A binder for this site on the bird Ectodysplasin-A receptor-associated adapter protein faces a mixed chemical problem. Its helices place greasy side chains among acids and lysines, so covering a nonpolar patch also means accommodating the charges beside it. Here a nanobody is mutated to explore that surface. All structures and shifts in binding come from computation, and none has been checked by experiment.

Target sequence: MVFTADLKKTCKENVTCSLCLFRAPTISDMLNDEDLLYTVRLKLDPCHPTVKNWRNLASKWGMTYDELCFLEQKPQSPTLEFLLRNSDRTVEQLIDLCKFYKRIDVVKVLLKWVEEEWPKRGNRTYQNDF

Starting nanobody: EVQLQASGGGLVQPGGSLRLSCAASGITLSSYSNSWYRQAPGKQREVVATIDRLGGPLYQDSVEGRFTISRDMAKNTVYLQMNSLKPEDTAVYFCNADDILRLEDDYWGQGTQVTVSS

In silico complex, binder last:
Amino acid sequence: MVFTADLKKTCKENVTCSLCLFRAPTISDMLNDEDLLYTVRLKLDPCHPTVKNWRNLASKWGMTYDELCFLEQKPQSPTLEFLLRNSDRTVEQLIDLCKFYKRIDVVKVLLKWVEEEWPKRGNRTYQNDF
Amino acid sequence: EVQLQASGGGLVQPGGSLRLSCAASGITLSSYSNSWYRQAPGKQREVVATIDRLGGPLYQDSVEGRFTISRDMAKNTVYLQMNSLKPEDTAVYFCNADDILRLEDDYWGQGTQVTVSS
Repeated sequence: MVFTADLKKTCKENVTCSLCLFRAPTISDMLNDEDLLYTVRLKLDPCHPTVKNWRNLASKWGMTYDELCFLEQKPQSPTLEFLLRNSDRTVEQLIDLCKFYKRIDVVKVLLKWVEEEWPKRGNRTYQNDF
Repeated sequence: EVQLQASGGGLVQPGGSLRLSCAASGITLSSYSNSWYRQAPGKQREVVATIDRLGGPLYQDSVEGRFTISRDMAKNTVYLQMNSLKPEDTAVYFCNADDILRLEDDYWGQGTQVTVSS
């Protein structure tokens, strides 16, 4: 039984309604997909004068200037650190944040994953075959 | 037919307040991400505030702390409470309902003019 408008909206298409029990994916779920994570890091780690990146997203979700500067000094991907610190948030919230900063390139990657890869959850095993 | 009806604009002095409303018909707003955009003369349309399907708000830096986006599910209406208005907030304001799961499935309201001048 579907109780929410979101589930009913997706259920208008039989393909999207077949199980209607999928929980909303979180950033933690996203972090378990190495291919997705790699693609998102490539798009959000670089600094560019005309586009927003991990720094803007992290700031909007409450990271202070000192924390941003600290993460920039680390050898690890700052996008990865941002995602780890926000792992309880939903992928939909990340999509909204990326849309807010006009990062449609990232939005497309996330939407494709939500539509095509997330429904396979449960017995998912990380696969190395490309 | 889907319609988004924006209203509540007007002329106000600096420091004043306005409440914009966007009433929807033909869709259930809570199934969408809802945003307010604004466009000043000669500038590109920019997002001002967004409320996601779970009710989480996002604000442009220049309005955070002054503007509040909210939604009334019973009235199928999204609001933008605008406090401490500045001349820089002068623009036509548009509401938007965006299907976050489909890139090209969004709806726009007609604009409502907000003018902040002494």

Numbering runs sequentially along each chain rather than following an antibody scheme, and every mutation is in the binder.

## An isomer at position 101

Does it matter where a side chain branches? The mutation p.Leu101Ile changes a CDR3 leucine that only grazes target Glu92, Leu111 and Val114. The predicted effect is negative. Isoleucine rests against target Glu92 and Val114 but leaves Leu111, and branching nearer the backbone may suit this loop less well.

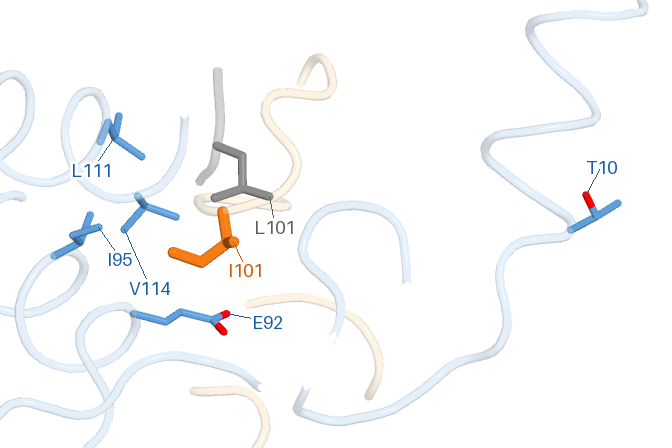
The p.Leu101Ile site near target Glu92, Leu111 and Val114, with the old side chain gray, the new one orange and target residues blue. The close-ups each come from a single predicted structure, whose polar contacts are dashed; the text follows the consensus of the predictions, so the two can differ.

## Positions 58 and 102

What happens when p.Leu58Met joins p.Arg102Lys? In CDR2, Leu58 lies against target Lys60, Leu97 and Phe100, while Arg102 in CDR3 has no lasting contact. The pair comes out ahead in the prediction and becomes the running best. Methionine keeps those partners and adds target Asp96, and the new lysine brushes target Lys99 and Leu111. A flexible chain may fit the patch more closely, though neither mutation can be credited alone.

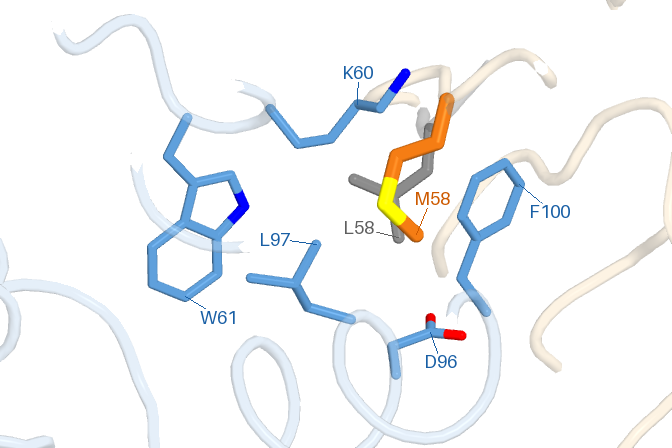
The p.Leu58Met site with target Lys60, Asp96, Leu97 and Phe100.

## Tryptophan at position 58

How does an aromatic ring fare here? With p.Met58Trp, the candidate replaces the methionine touching target Lys60, Asp96, Leu97 and Phe100. The result is a large predicted loss. No reliable binding arrangement emerges, perhaps because the rigid double ring is too bulky for this spot.

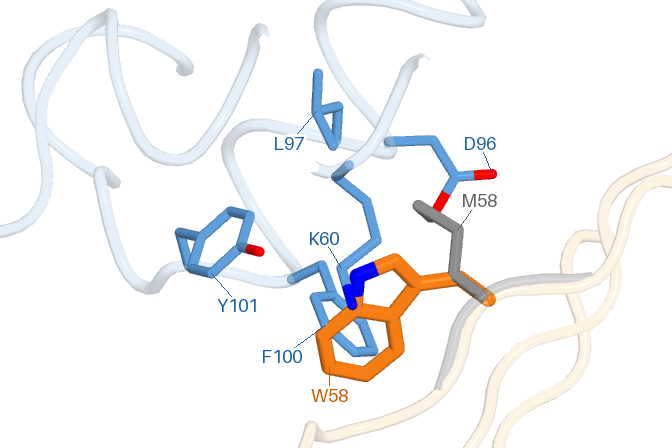
The p.Met58Trp variant laid onto the earlier pose, near target Lys60, Leu97 and Phe100.

## Two charged positions

Can p.Arg53Lys and p.Asp98Tyr stand in for two salt bridges? Binder Arg53 pairs with target Glu92, and binder Asp98 with target Lys99. This candidate falls far behind in the prediction, and its placement is uncertain. Lysine keeps its position positive, whereas tyrosine removes a charge and adds bulk. That makes tyrosine a plausible but unproven cause.

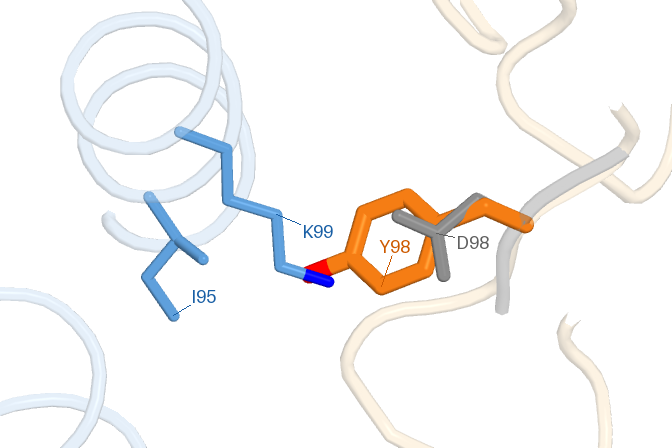
The p.Asp98Tyr change overlaid on the earlier pose, beside target Ile95 and Lys99.

## Positions 52 and 100

What follows from combining p.Asp52Leu with p.Ile100Thr? Asp52 in CDR2 skims target Gln93 and Asp96, and Ile100 in CDR3 sits against target Glu92, Ile95, Asp96 and Lys99. Together they are predicted to be harmful. Leucine settles against target Asp96, while threonine hydrogen bonds to that acid and makes a backbone hydrogen bond with target Lys99. Crowding an acid with a greasy group may outweigh the new bonds.

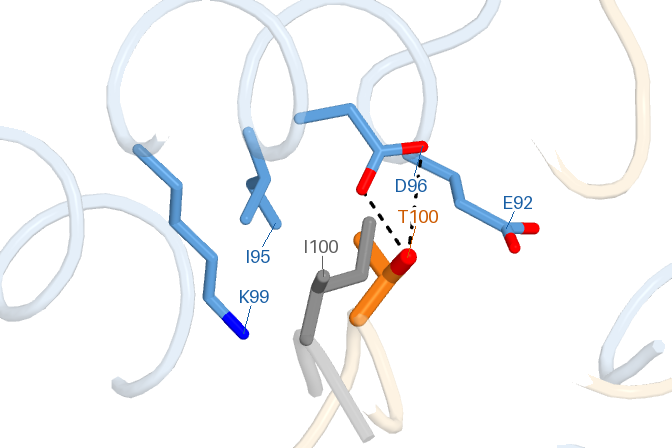
The p.Ile100Thr site with target Glu92, Ile95, Asp96 and Lys99.

## Threonine by itself

What does p.Ile100Thr do alone, replacing the same isoleucine against target Glu92, Ile95, Asp96 and Lys99? It gives a predicted gain and joins the running best. Threonine retains the first three contacts and again hydrogen bonds to target Asp96. It and binder Asp99 each form a backbone hydrogen bond with target Lys99. A small side chain offering both methyl and hydroxyl seems suited to this half-polar spot, and the comparison implicates Leu52 in the previous loss.

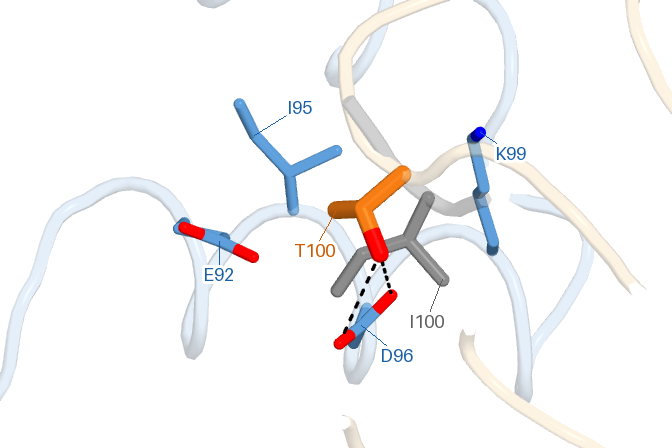
The lone p.Ile100Thr mutation among target Glu92, Ile95, Asp96 and Lys99.

## Positions 33 and 59

Is there room for more charge through p.Ser33Asp and p.Tyr59Arg? Ser33 in CDR1 now lightly touches target Asp96, and Tyr59 in CDR2 has a backbone hydrogen bond with target Lys60. The predicted effect is strongly negative, with no dependable model of the complex. Each mutation puts a charge near a like one, so either could cause repulsion.

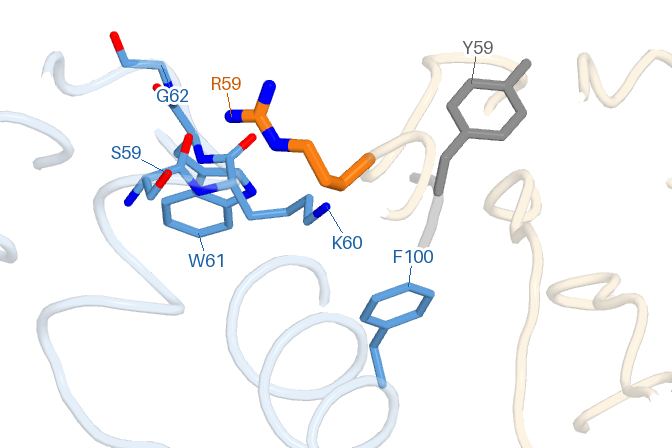
The p.Tyr59Arg variant superimposed on the earlier pose, near target Lys60, Trp61 and Phe100.

## Positions 52 and 106

How do p.Asp52Ile and p.Asp106Glu work together? Binder Asp52 sits near the like charge of target Asp96, while Asp106 in CDR3 has no regular partner. The candidate comes out behind in the prediction. Isoleucine contacts target Gln93 and Asp96, and the glutamate still engages nothing. Those polar neighbors may be poor company for a hydrocarbon.

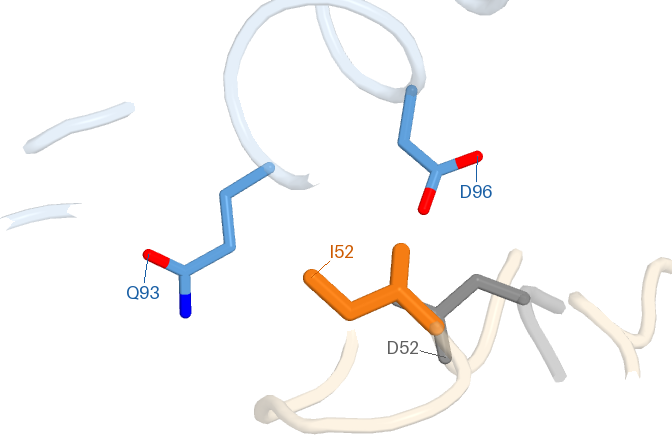
The p.Asp52Ile site beside target Gln93 and Asp96.

## Two tyrosines in CDR2

What do p.Arg53Tyr and p.Met58Tyr bring? They replace the salt bridge to target Glu92 and the methionine over target Lys60, Asp96, Leu97 and Phe100. A large loss is predicted. Tyr53 hydrogen bonds to target Thr90 and Glu92, and Tyr58 to target Trp61, but the nanobody shifts position. As with tryptophan, a ring at 58 may fit badly, although Tyr53 could contribute.

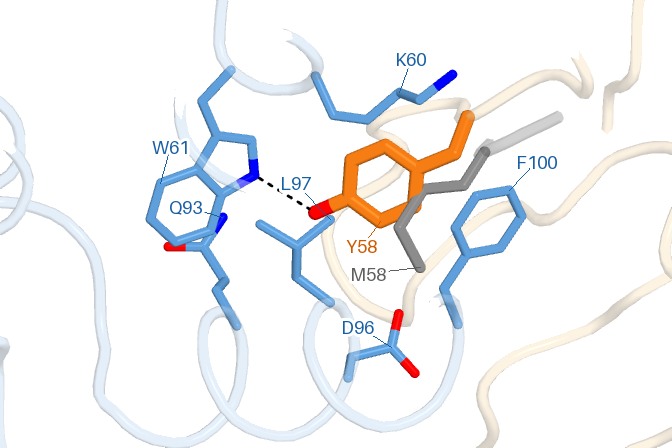
The p.Met58Tyr site with target Lys60, Trp61, Leu97 and Phe100.

## Isoleucine by itself

What if p.Asp52Ile alone removes the acid facing target Asp96? The predicted effect is negative. Isoleucine again meets target Gln93 and Asp96, while binder Met58 loses touch with that acid and binder Ser31 with target Lys12. Relieving the apparent repulsion does not seem to repay putting a greasy group in polar surroundings.

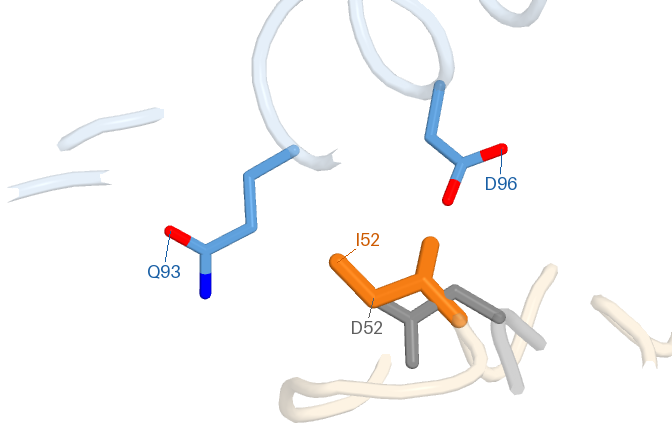
The lone p.Asp52Ile mutation next to target Gln93 and Asp96.

## Positions 31 and 54

How sensitive is the rim to p.Ser31Pro and p.Leu54Phe? Ser31 in CDR1 rests on target Lys12, and Leu54 in CDR2 just reaches target Gln93. The pair is predicted to be harmless, and the running best stands. Proline has no stable contact and phenylalanine merely brushes target Glu92, suggesting that neither position bears much load.

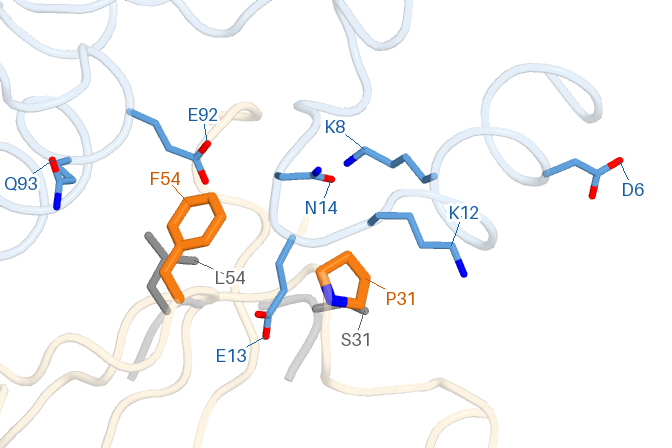
The p.Ser31Pro and p.Leu54Phe sites with target Lys12, Glu92 and Gln93.

## Threonine at position 57

What does p.Pro57Thr change, given that this CDR2 proline has no persistent target contact? The prediction is essentially level, so the proline stays. Threonine also finds no partner, and the loop apparently manages without proline's rigidity.

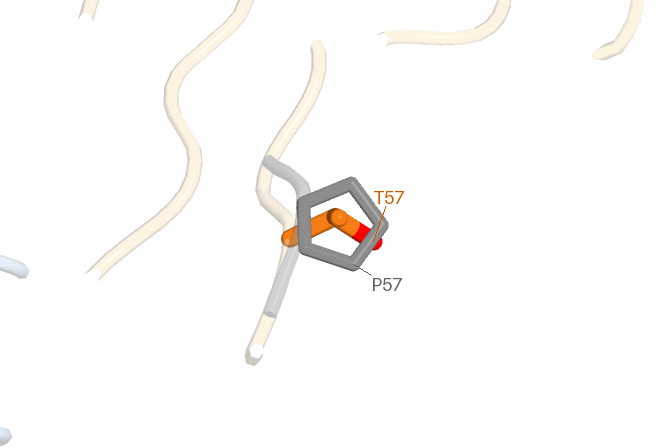
The p.Pro57Thr site, with no target residue close enough to draw.

## Serine at position 53

How much rides on the salt bridge to target Glu92 that p.Arg53Ser removes? The predicted effect is neutral, and arginine is kept. Serine only grazes target Glu92 and Asp96, but binder Asp52, Leu54 and Leu101 pick up contacts. These may compensate, or the bridge may be worth little.

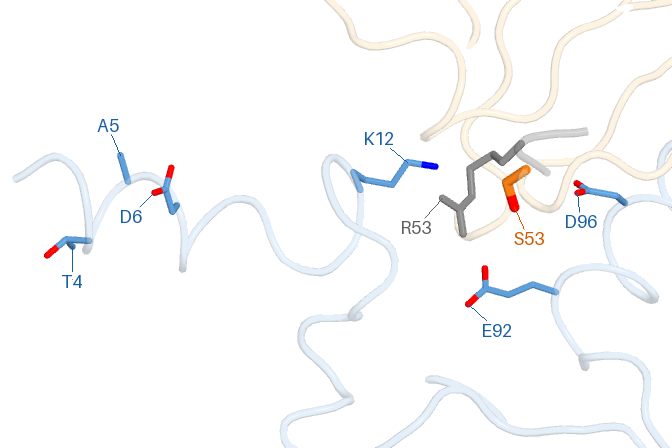
The p.Arg53Ser site near target Glu92 and Asp96.

## Positions 50 and 59

How does CDR2 respond to p.Thr50Ile with p.Tyr59Gln? Thr50 leans on target Phe100, and Tyr59 has its backbone hydrogen bond with target Lys60. The combination is predicted to be harmful. Both interactions survive, so the contacts offer no clear explanation.

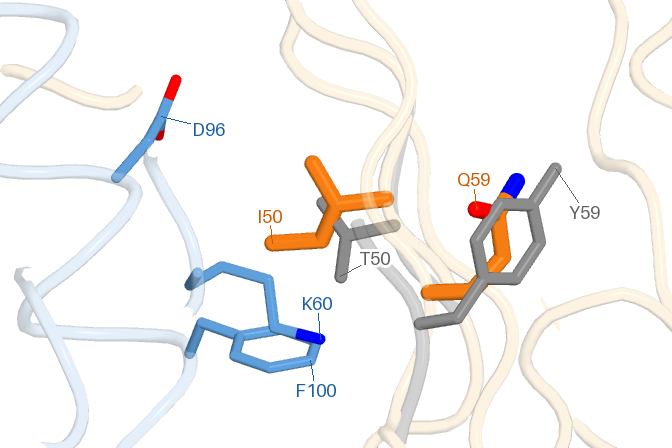
The p.Thr50Ile and p.Tyr59Gln sites with target Lys60, Asp96 and Phe100.

## Methionine at position 100

What does a longer side chain do here? The mutation p.Thr100Met replaces the threonine hydrogen bonded to target Asp96 and Lys99. It comes out far behind in the prediction. Methionine touches target Glu92, Ile95, Asp96 and Lys99, but both bonds vanish, along with the one from binder Asp99 to target Lys99. Packing alone appears unable to replace this network.

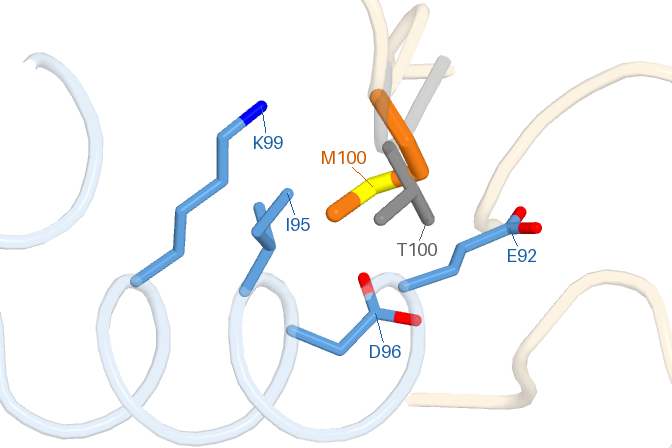
The p.Thr100Met site among target Glu92, Ile95, Asp96 and Lys99.

## Positions 33 and 52

What happens when p.Ser33Thr accompanies p.Asp52Ile? Both old residues lie near target Asp96, the serine in light contact and the aspartate as a like charge. The outcome is a predicted loss. Threonine hydrogen bonds to that acid and isoleucine presses against it, but the extra bond apparently cannot offset a nonpolar residue at 52.

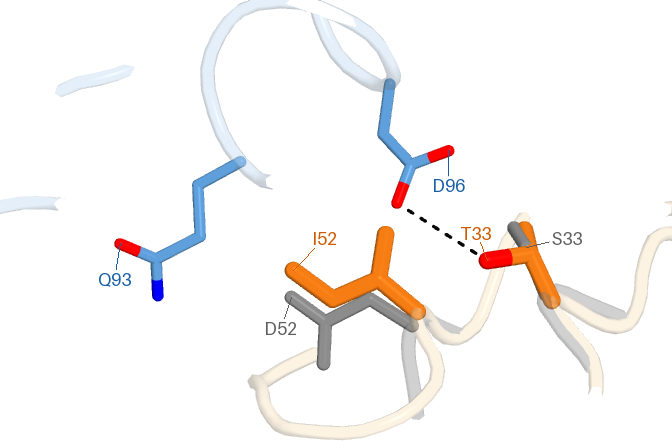
The p.Ser33Thr and p.Asp52Ile sites beside target Gln93 and Asp96.

## What this target wants

The overall best carries p.Leu58Met, p.Arg102Lys and p.Ile100Thr. It has a confidently modelled interface and comes out far ahead of the start in the prediction.

Its sequence: EVQLQASGGGLVQPGGSLRLSCAASGITLSSYSNSWYRQAPGKQREVVATIDRLGGPMYQDSVEGRFTISRDMAKNTVYLQMNSLKPEDTAVYFCNADDTLKLEDDYWGQGTQVTVSS

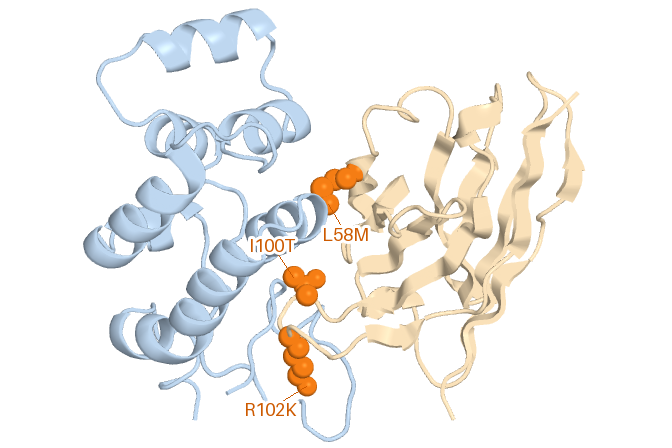
The whole final complex, with the target pale blue, the binder pale orange and the mutated side chains as orange spheres.

The predictions favor a small hydrogen-bonding side chain at binder position 100, where threonine serves target Asp96 while touching Ile95. At 58 they favor a flexible, nonaromatic group over target Leu97 and Phe100, with methionine arriving alongside Lys102. Around these, binder Val47 and Thr50 cover target Phe100, and binder Leu101 and Leu103 meet target Leu111. Binder Asp61 and Glu64 pair with target Lys60, and binder Asp98 with target Lys99, though none of these supporting contacts is tested by removing it alone, apart from the swap at 101.

The predictions argue against large rings at 58, methionine at 100, isoleucine at 101, and leucine or isoleucine in place of Asp52, despite its like-charged neighbor. Adding like charges at 33 and 59 together is also disfavored. Positions 31, 53, 54 and 57 look more forgiving, at least for the substitutions that leave the prediction level.